# Minibinder mutations at the interface with an Archaeoglobus ArsR family transcriptional regulator

Target sequence: MDWQHRECSFYVVNLHSEGAKALAAELSSEVGLKILKELYRNPLSVMDLSANLEIPVSTVQYHVNRLLELGVIREAERKLGKRLRDVKTYVYDKEGIIFLNCPEPSGDTTKSE

Starting binder sequence: SNIYFVIVHFDDEPESDKEFFEELEERLQKNLDPDSEVISIKIPPNMSEEEVIELAKEVIKNR

The predicted pose of the binder on its target:
Amino acid sequence: MDWQHRECSFYVVNLHSEGAKALAAELSSEVGLKILKELYRNPLSVMDLSANLEIPVSTVQYHVNRLLELGVIREAERKLGKRLRDVKTYVYDKEGIIFLNCPEPSGDTTKSE
Amino acid sequence: SNIYFVIVHFDDEPESDKEFFEELEERLQKNLDPDSEVISIKIPPNMSEEEVIELAKEVIKNR
Repeated sequence: MDWQHRECSFYVVNLHSEGAKALAAELSSEVGLKILKELYRNPLSVMDLSANLEIPVSTVQYHVNRLLELGVIREAERKLGKRLRDVKTYVYDKEGIIFLNCPEPSGDTTKSE
Repeated sequence: SNIYFVIVHFDDEPESDKEFFEELEERLQKNLDPDSEVISIKIPPNMSEEEVIELAKEVIKNR
């Protein structure tokens, strides 16, 4: 899939969603924020992140798992030619993150019958 | 490469939500580097999610 398609899109976080506080905690963490910025339109593996940021692999993996679970980052194209084995990479490809407290999206479809 | 953090305050939001957003905003600004921005906007409660996203885009373009 073409992860290089640049859309002007945002990751939207409803305050009342189960993940909102966890996401706030990750973004308030220096490590979490560094990982997110390093992944901005730049697919990298956990090993790459660990090396680039000089952060232990286990710490990077923990934060990557959290960001994945929250949906902020996604798995990107695997590197099939690299040592013949696939290596998972991750990317943050949104322009930003919007925190709001809207009710469930039924409001965004109120004009439908 | 800039990452934008937009915090949307609805005029009728509960005090607890306001306190959460203020704490979040403070923590984000504490860890802010020059490439990232925290933007707070205040909007009326009837705005749809799509309208909020479009407003956020306009605010970012005017930065």

All structures and outcomes described here were predicted computationally, and none was measured by experiment.

## The first strand and nearby loops

The first candidate carried aspartate in place of the binder's Ile7 and was predicted to bind far more weakly than the starting design. Both side chains only grazed target Phe99, but binder Phe20 and Phe21 lost contact with target Lys21 and Leu100, respectively. A charged residue with low strand propensity may have unsettled this hydrophobic region.

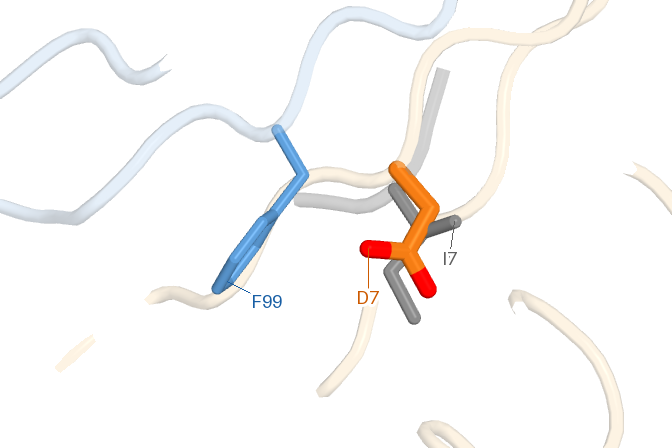
Aspartate in place of Ile7 near target Phe99, with the old side chain gray, the new one orange and target residues blue. Each close-up shows one of several predicted models, with close polar atoms joined by dashes; the text follows the consensus of the predictions, so the two can differ.

The variant with tyrosine in place of Asn2, modelled with the target, seemed no different as a binder, and the parent was retained. Asparagine had brushed target Tyr40 and Glu95, whereas tyrosine brushed only Glu95, and binder Ile3 lost contact with Tyr40. Position 2 appeared to contribute little.

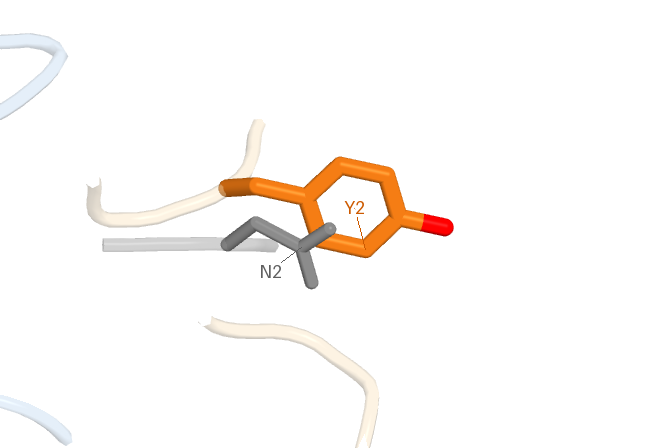
Tyrosine in place of Asn2, with no target residue near enough to be drawn.

Glutamate in place of Ser36 was an affinity-enhancing change in the prediction, and this candidate became the parent. Serine had scarcely reached target Lys37, while the longer, negatively charged glutamate formed a salt bridge with it, the likely source of the gain. Binder Tyr4, Phe5 and Glu13 also gained contacts, although binder Asp33 no longer lay as closely against Lys37.

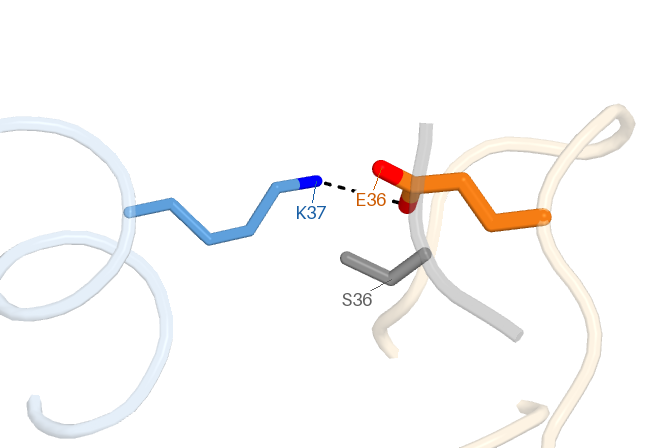
Glutamate in place of Ser36, with target Lys37.

With lysine in place of Asn2, leucine in place of Ile3 and valine in place of Ile53, predicted affinity fell, and the parent was kept. Positions 2 and 3 retained their partners, while position 53 shifted from target Val12 to Ile98. Binder Tyr4 lost its packing against target Glu95, and binder Glu13 its hydrogen bond to target Asn101. No single mutation could be held responsible.

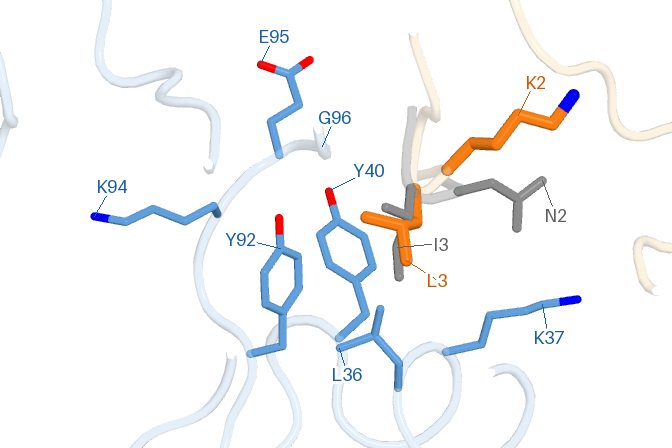
Leucine in place of Ile3 and lysine in place of Asn2, with target residues including Leu36, Lys37, Tyr40 and Tyr92.

## The first helix and the adjoining strand

The next candidate combined tyrosine in place of Phe10, asparagine in place of Arg27 and valine in place of Ile53. It was predicted to bind more strongly and became the parent. Tyr10 preserved the ring's contacts with target Asn101 and Cys102 and added a hydrogen bond from its backbone to Asn101. Asn27 still met target Ser28, and Val53 again moved from target Val12 to Ile98. Since Val53 had also appeared in the preceding, weaker candidate, it evidently did not guarantee a gain.

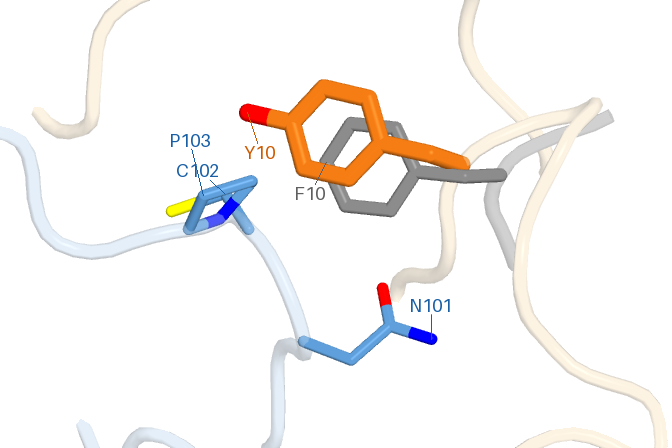
Tyrosine in place of Phe10, with target Asn101, Cys102 and Pro103.

The variant with tyrosine in place of Phe21 appeared to be a weaker binder when modelled, and was set aside. Phenylalanine had nestled among target Leu15, Phe99, Leu100 and Asn101. Tyrosine formed a hydrogen bond to the Asn101 backbone but lost Phe99 and Leu100, suggesting that the polar bond did not repay the lost hydrophobic packing.

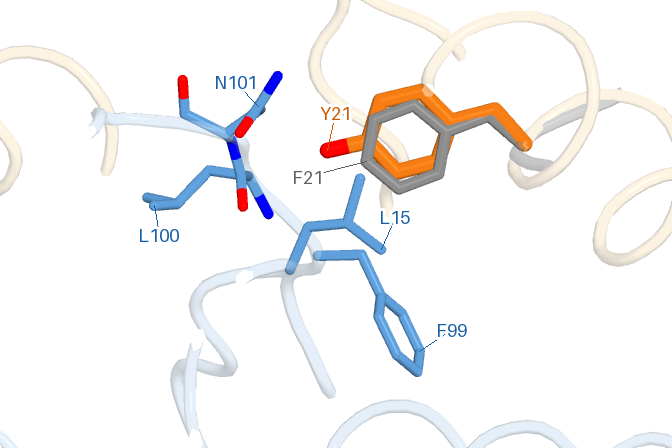
Tyrosine in place of Phe21, with target Leu15, Phe99, Leu100 and Asn101.

Histidine in place of Tyr4, glutamine in place of Phe21 and tryptophan in place of Leu32 together sharply reduced computed affinity, leaving the parent unchanged. Gln21 retained only target Leu15, consistent with a site that prefers a nonpolar ring. His4 kept its backbone hydrogen bonds but lost packing against target Glu95. Trp32 reached target Lys37 as well as Leu33, while binder Ile3 and Glu36 lost their hold on that lysine. Any of these changes could have contributed.

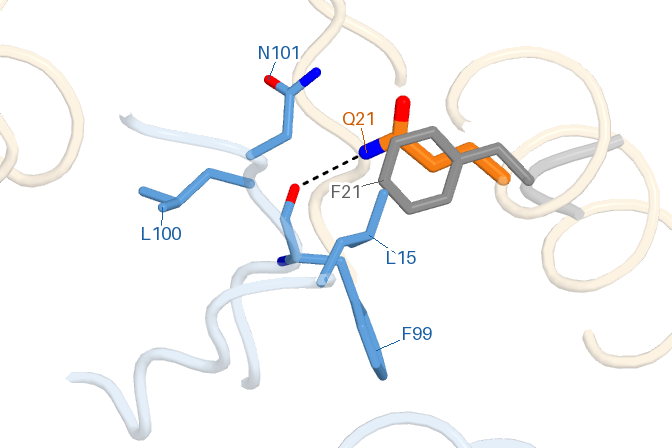
Glutamine in place of Phe21, with target Leu15, Phe99, Leu100 and Asn101.

As a result of serine in place of Leu28, much predicted affinity was lost, and the mutation was dropped. Leucine had rested against target Leu27 and Leu33, which the small, polar serine hardly reached. Binder Phe5 and Phe21 also lost contact with target Leu36 and Leu100, respectively, so Leu28 probably supported the surrounding hydrophobic cluster too.

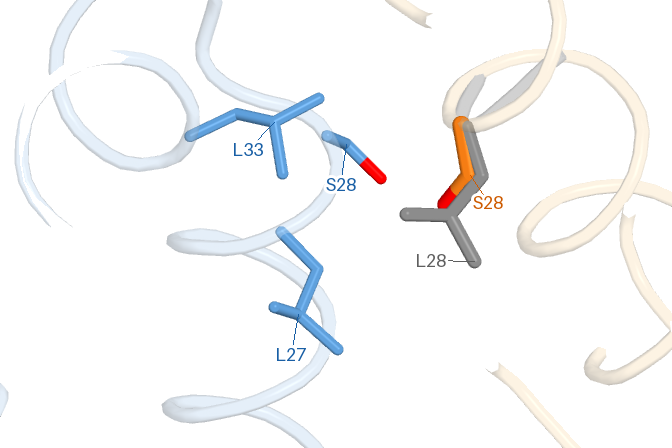
Serine in place of Leu28, with target Leu27, Ser28 and Leu33.

## The paired strands and their surroundings

A candidate with glycine in place of Val6, leucine in place of Val8 and glutamine in place of Asp33 was predicted to bind more weakly than the parent and was not kept. Backbone hydrogen bonds to target Ile97 and Phe99 survived, but glycine had no side chain to cover target Ile98. Neutral Gln33 could not sustain the salt bridge to target Lys37. Either loss might have outweighed a new contact between binder Tyr10 and target Pro103.

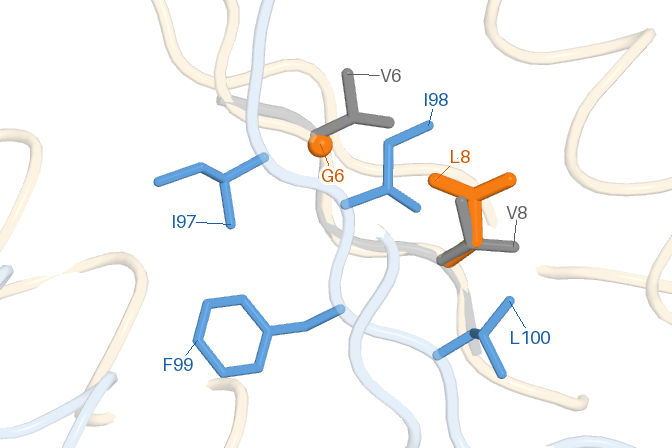
Glycine in place of Val6 and leucine in place of Val8, with target Ile97, Ile98, Phe99 and Leu100.

Modelled in the complex, the variant with glutamine in place of Lys57 seemed to bind about as well as the parent, which was retained. Both side chains lay against target Phe10, suggesting that this contact depended more on their methylene groups than on charge.

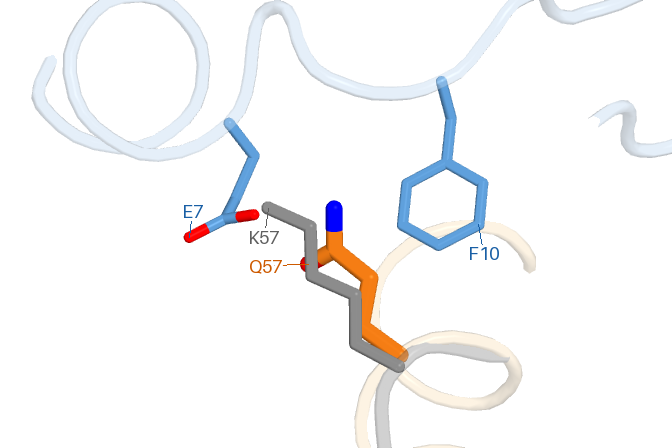
Glutamine in place of Lys57, with target Glu7 and Phe10.

Histidine in place of Ser1, methionine in place of Val8 and valine in place of Leu32 were jointly affinity-reducing in the prediction and were not carried forward. His1 made fuller contact with target Tyr40, Met8 added packing against target Ile98 and Leu100, and Val32 still touched target Leu33. However, binder Asp33 and Glu36 both lost their salt bridges to target Lys37, which may have cost more than the added packing returned.

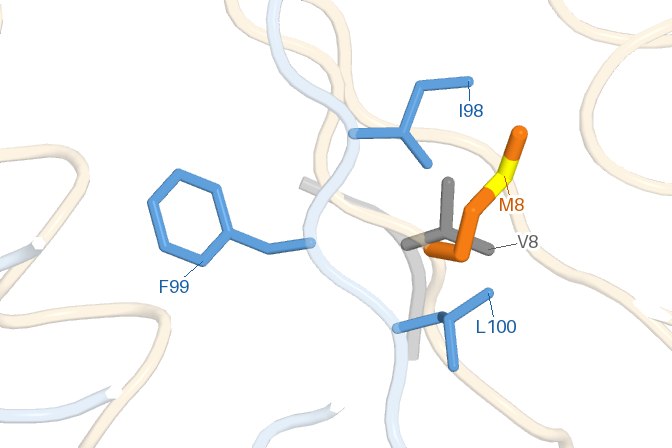
Methionine in place of Val8, with target Ile98, Phe99 and Leu100.

With threonine in place of Ile3, methionine in place of Tyr10 and tyrosine in place of Asn27, computed affinity declined, and the parent stood. Thr3 formed hydrogen bonds to target Tyr92 and the Glu95 backbone but gave up Leu36 and Lys37. Met10 exchanged target Cys102 for Pro103 and lost the hydrogen bond to Asn101. Tyr27 reached target Leu27 and bonded to the backbone of Ser28 and Glu30, while binder Leu28 and Asn31 lost contacts in that same patch. The new polar bonds apparently did not offset these losses.

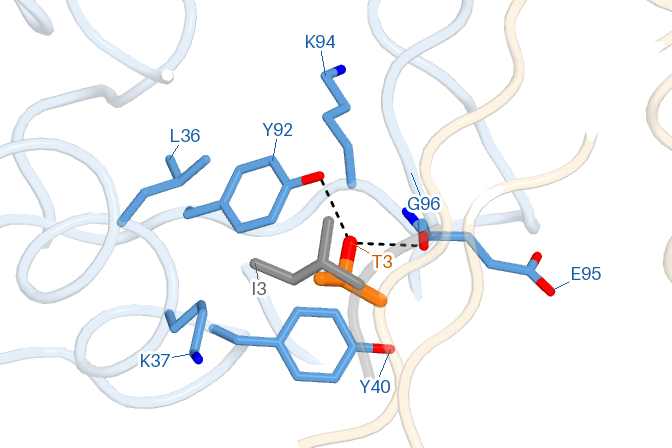
Threonine in place of Ile3, with target residues including Leu36, Lys37, Tyr40, Tyr92 and Glu95.

## The N-terminal segment and the helix ends

The following candidate carried tryptophan in place of Phe5, phenylalanine in place of Leu32 and aspartate in place of Glu49. It was predicted to bind far more weakly and was discarded. In the parent, Phe5 had fitted among target Leu27, Leu33, Leu36 and Ile97, Leu32 had also touched Leu33, and Glu49 had met target Val12. The candidate could not be placed reliably on the target, so its contacts offered no explanation, although crowding by the larger rings was plausible.

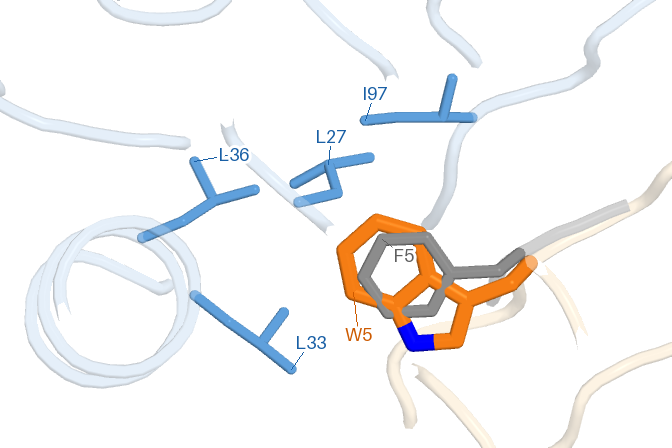
Tryptophan in place of Phe5, with target Leu27, Leu33, Leu36 and Ile97.

The variant with serine in place of Tyr10, lysine in place of Asn31 and lysine in place of Ile60 appeared much weaker when modelled and was not adopted. Ser10 kept only slight contact with target Asn101. Lys31 touched target Glu30 and Leu33 but lacked the hydrogen bond to the Ser28 backbone. Lys60 left target Phe10 for a salt bridge with Glu95, while binder Tyr4 lost its backbone bond to that glutamate. The new charge pair seemed a poor exchange for the lost packing and strand pairing.

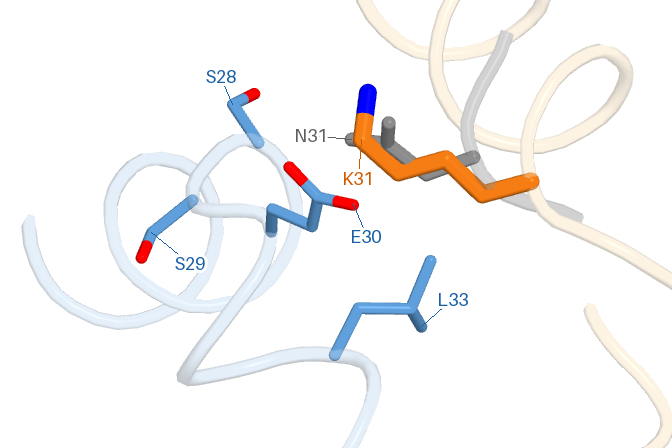
Lysine in place of Asn31, with target Ser28, Ser29, Glu30 and Leu33.

Arginine in place of Ser1, threonine in place of Val6 and leucine in place of Ile7 together lowered predicted affinity, so the parent remained. Arg1 only skimmed target Tyr40 and Arg41, Thr6 preserved valine's contacts, and Leu7 lay more fully against target Phe99. The contacts did not explain the decline, though a hydroxyl beside target Ile98 or a positive charge near Arg41 might have been unfavorable.

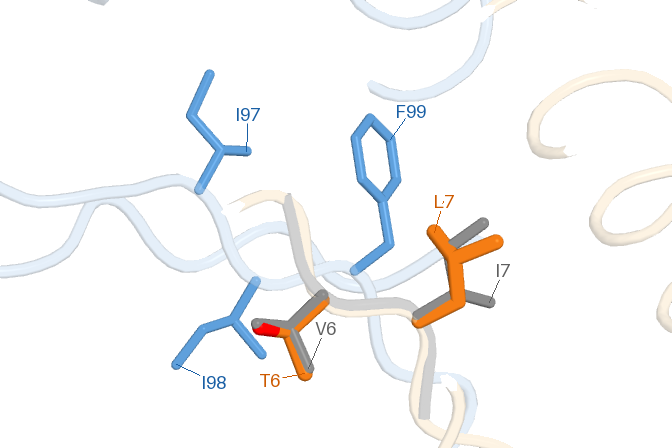
Threonine in place of Val6 and leucine in place of Ile7, with target Ile97, Ile98 and Phe99.

With methionine in place of Ile3, valine in place of Ile43 and threonine in place of Ser48, predicted affinity rose, and all were carried forward. The flexible Met3 kept target Leu36, Tyr40 and Tyr92 and exchanged Lys37 for Gly96 and Ile97. Binder Leu32 gained contact with Lys37, while binder Phe5 lost target Leu27 and Leu36, and binder Asp17 lost target Leu15. Positions 43 and 48 made no stable contact before or after, making Met3 the likeliest contributor, although it was never tested alone.

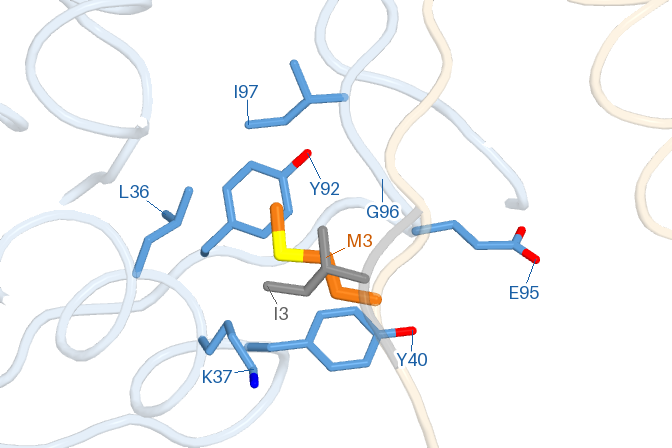
Methionine in place of Ile3, with target residues including Leu36, Tyr40, Tyr92, Gly96 and Ile97.

## The interface as a whole

This last candidate was the best overall, with a confidently modelled interface and far stronger predicted binding than the starting design. It differed from the start at Met3, Tyr10, Asn27, Glu36, Val43, Thr48 and Val53.

Final binder sequence: SNMYFVIVHYDDEPESDKEFFEELEENLQKNLDPDEEVISIKVPPNMTEEEVVELAKEVIKNR

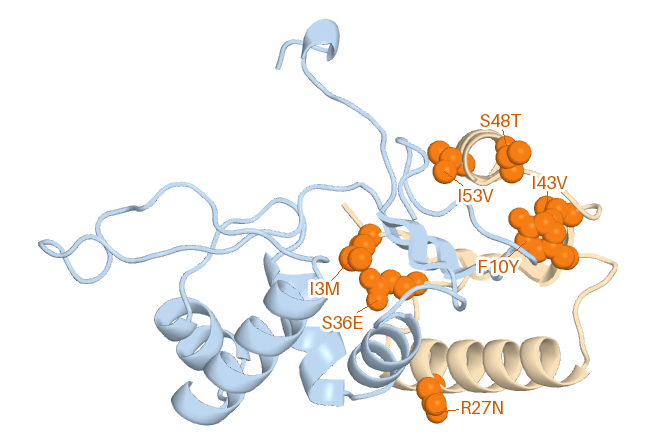
The final complex, with the target pale blue, the binder pale orange and side chains that differ from the start shown as orange spheres.

The predictions favored a binder strand whose positions 4, 6 and 8 paired through the backbone with target Glu95, Ile97 and Phe99, flanked by hydrophobic side chains. Single mutations supported isoleucine over aspartate at binder position 7, phenylalanine over tyrosine at 21, and leucine over serine at 28. Combined mutations more tentatively favored methionine at 3, phenylalanine at 5, valine at 6, an aromatic ring at 10 and isoleucine at 60. Target Lys37 was best served by acidic partners at binder positions 33 and 36, with the clearest evidence for Glu36, whereas positions 2 and 57 each tolerated a substitution.

The predictions disfavored placing polar or charged groups in the hydrophobic sites, even for a new hydrogen bond, and disrupting the salt bridges to target Lys37. Enlarging binder positions 5 and 32 together also appeared risky.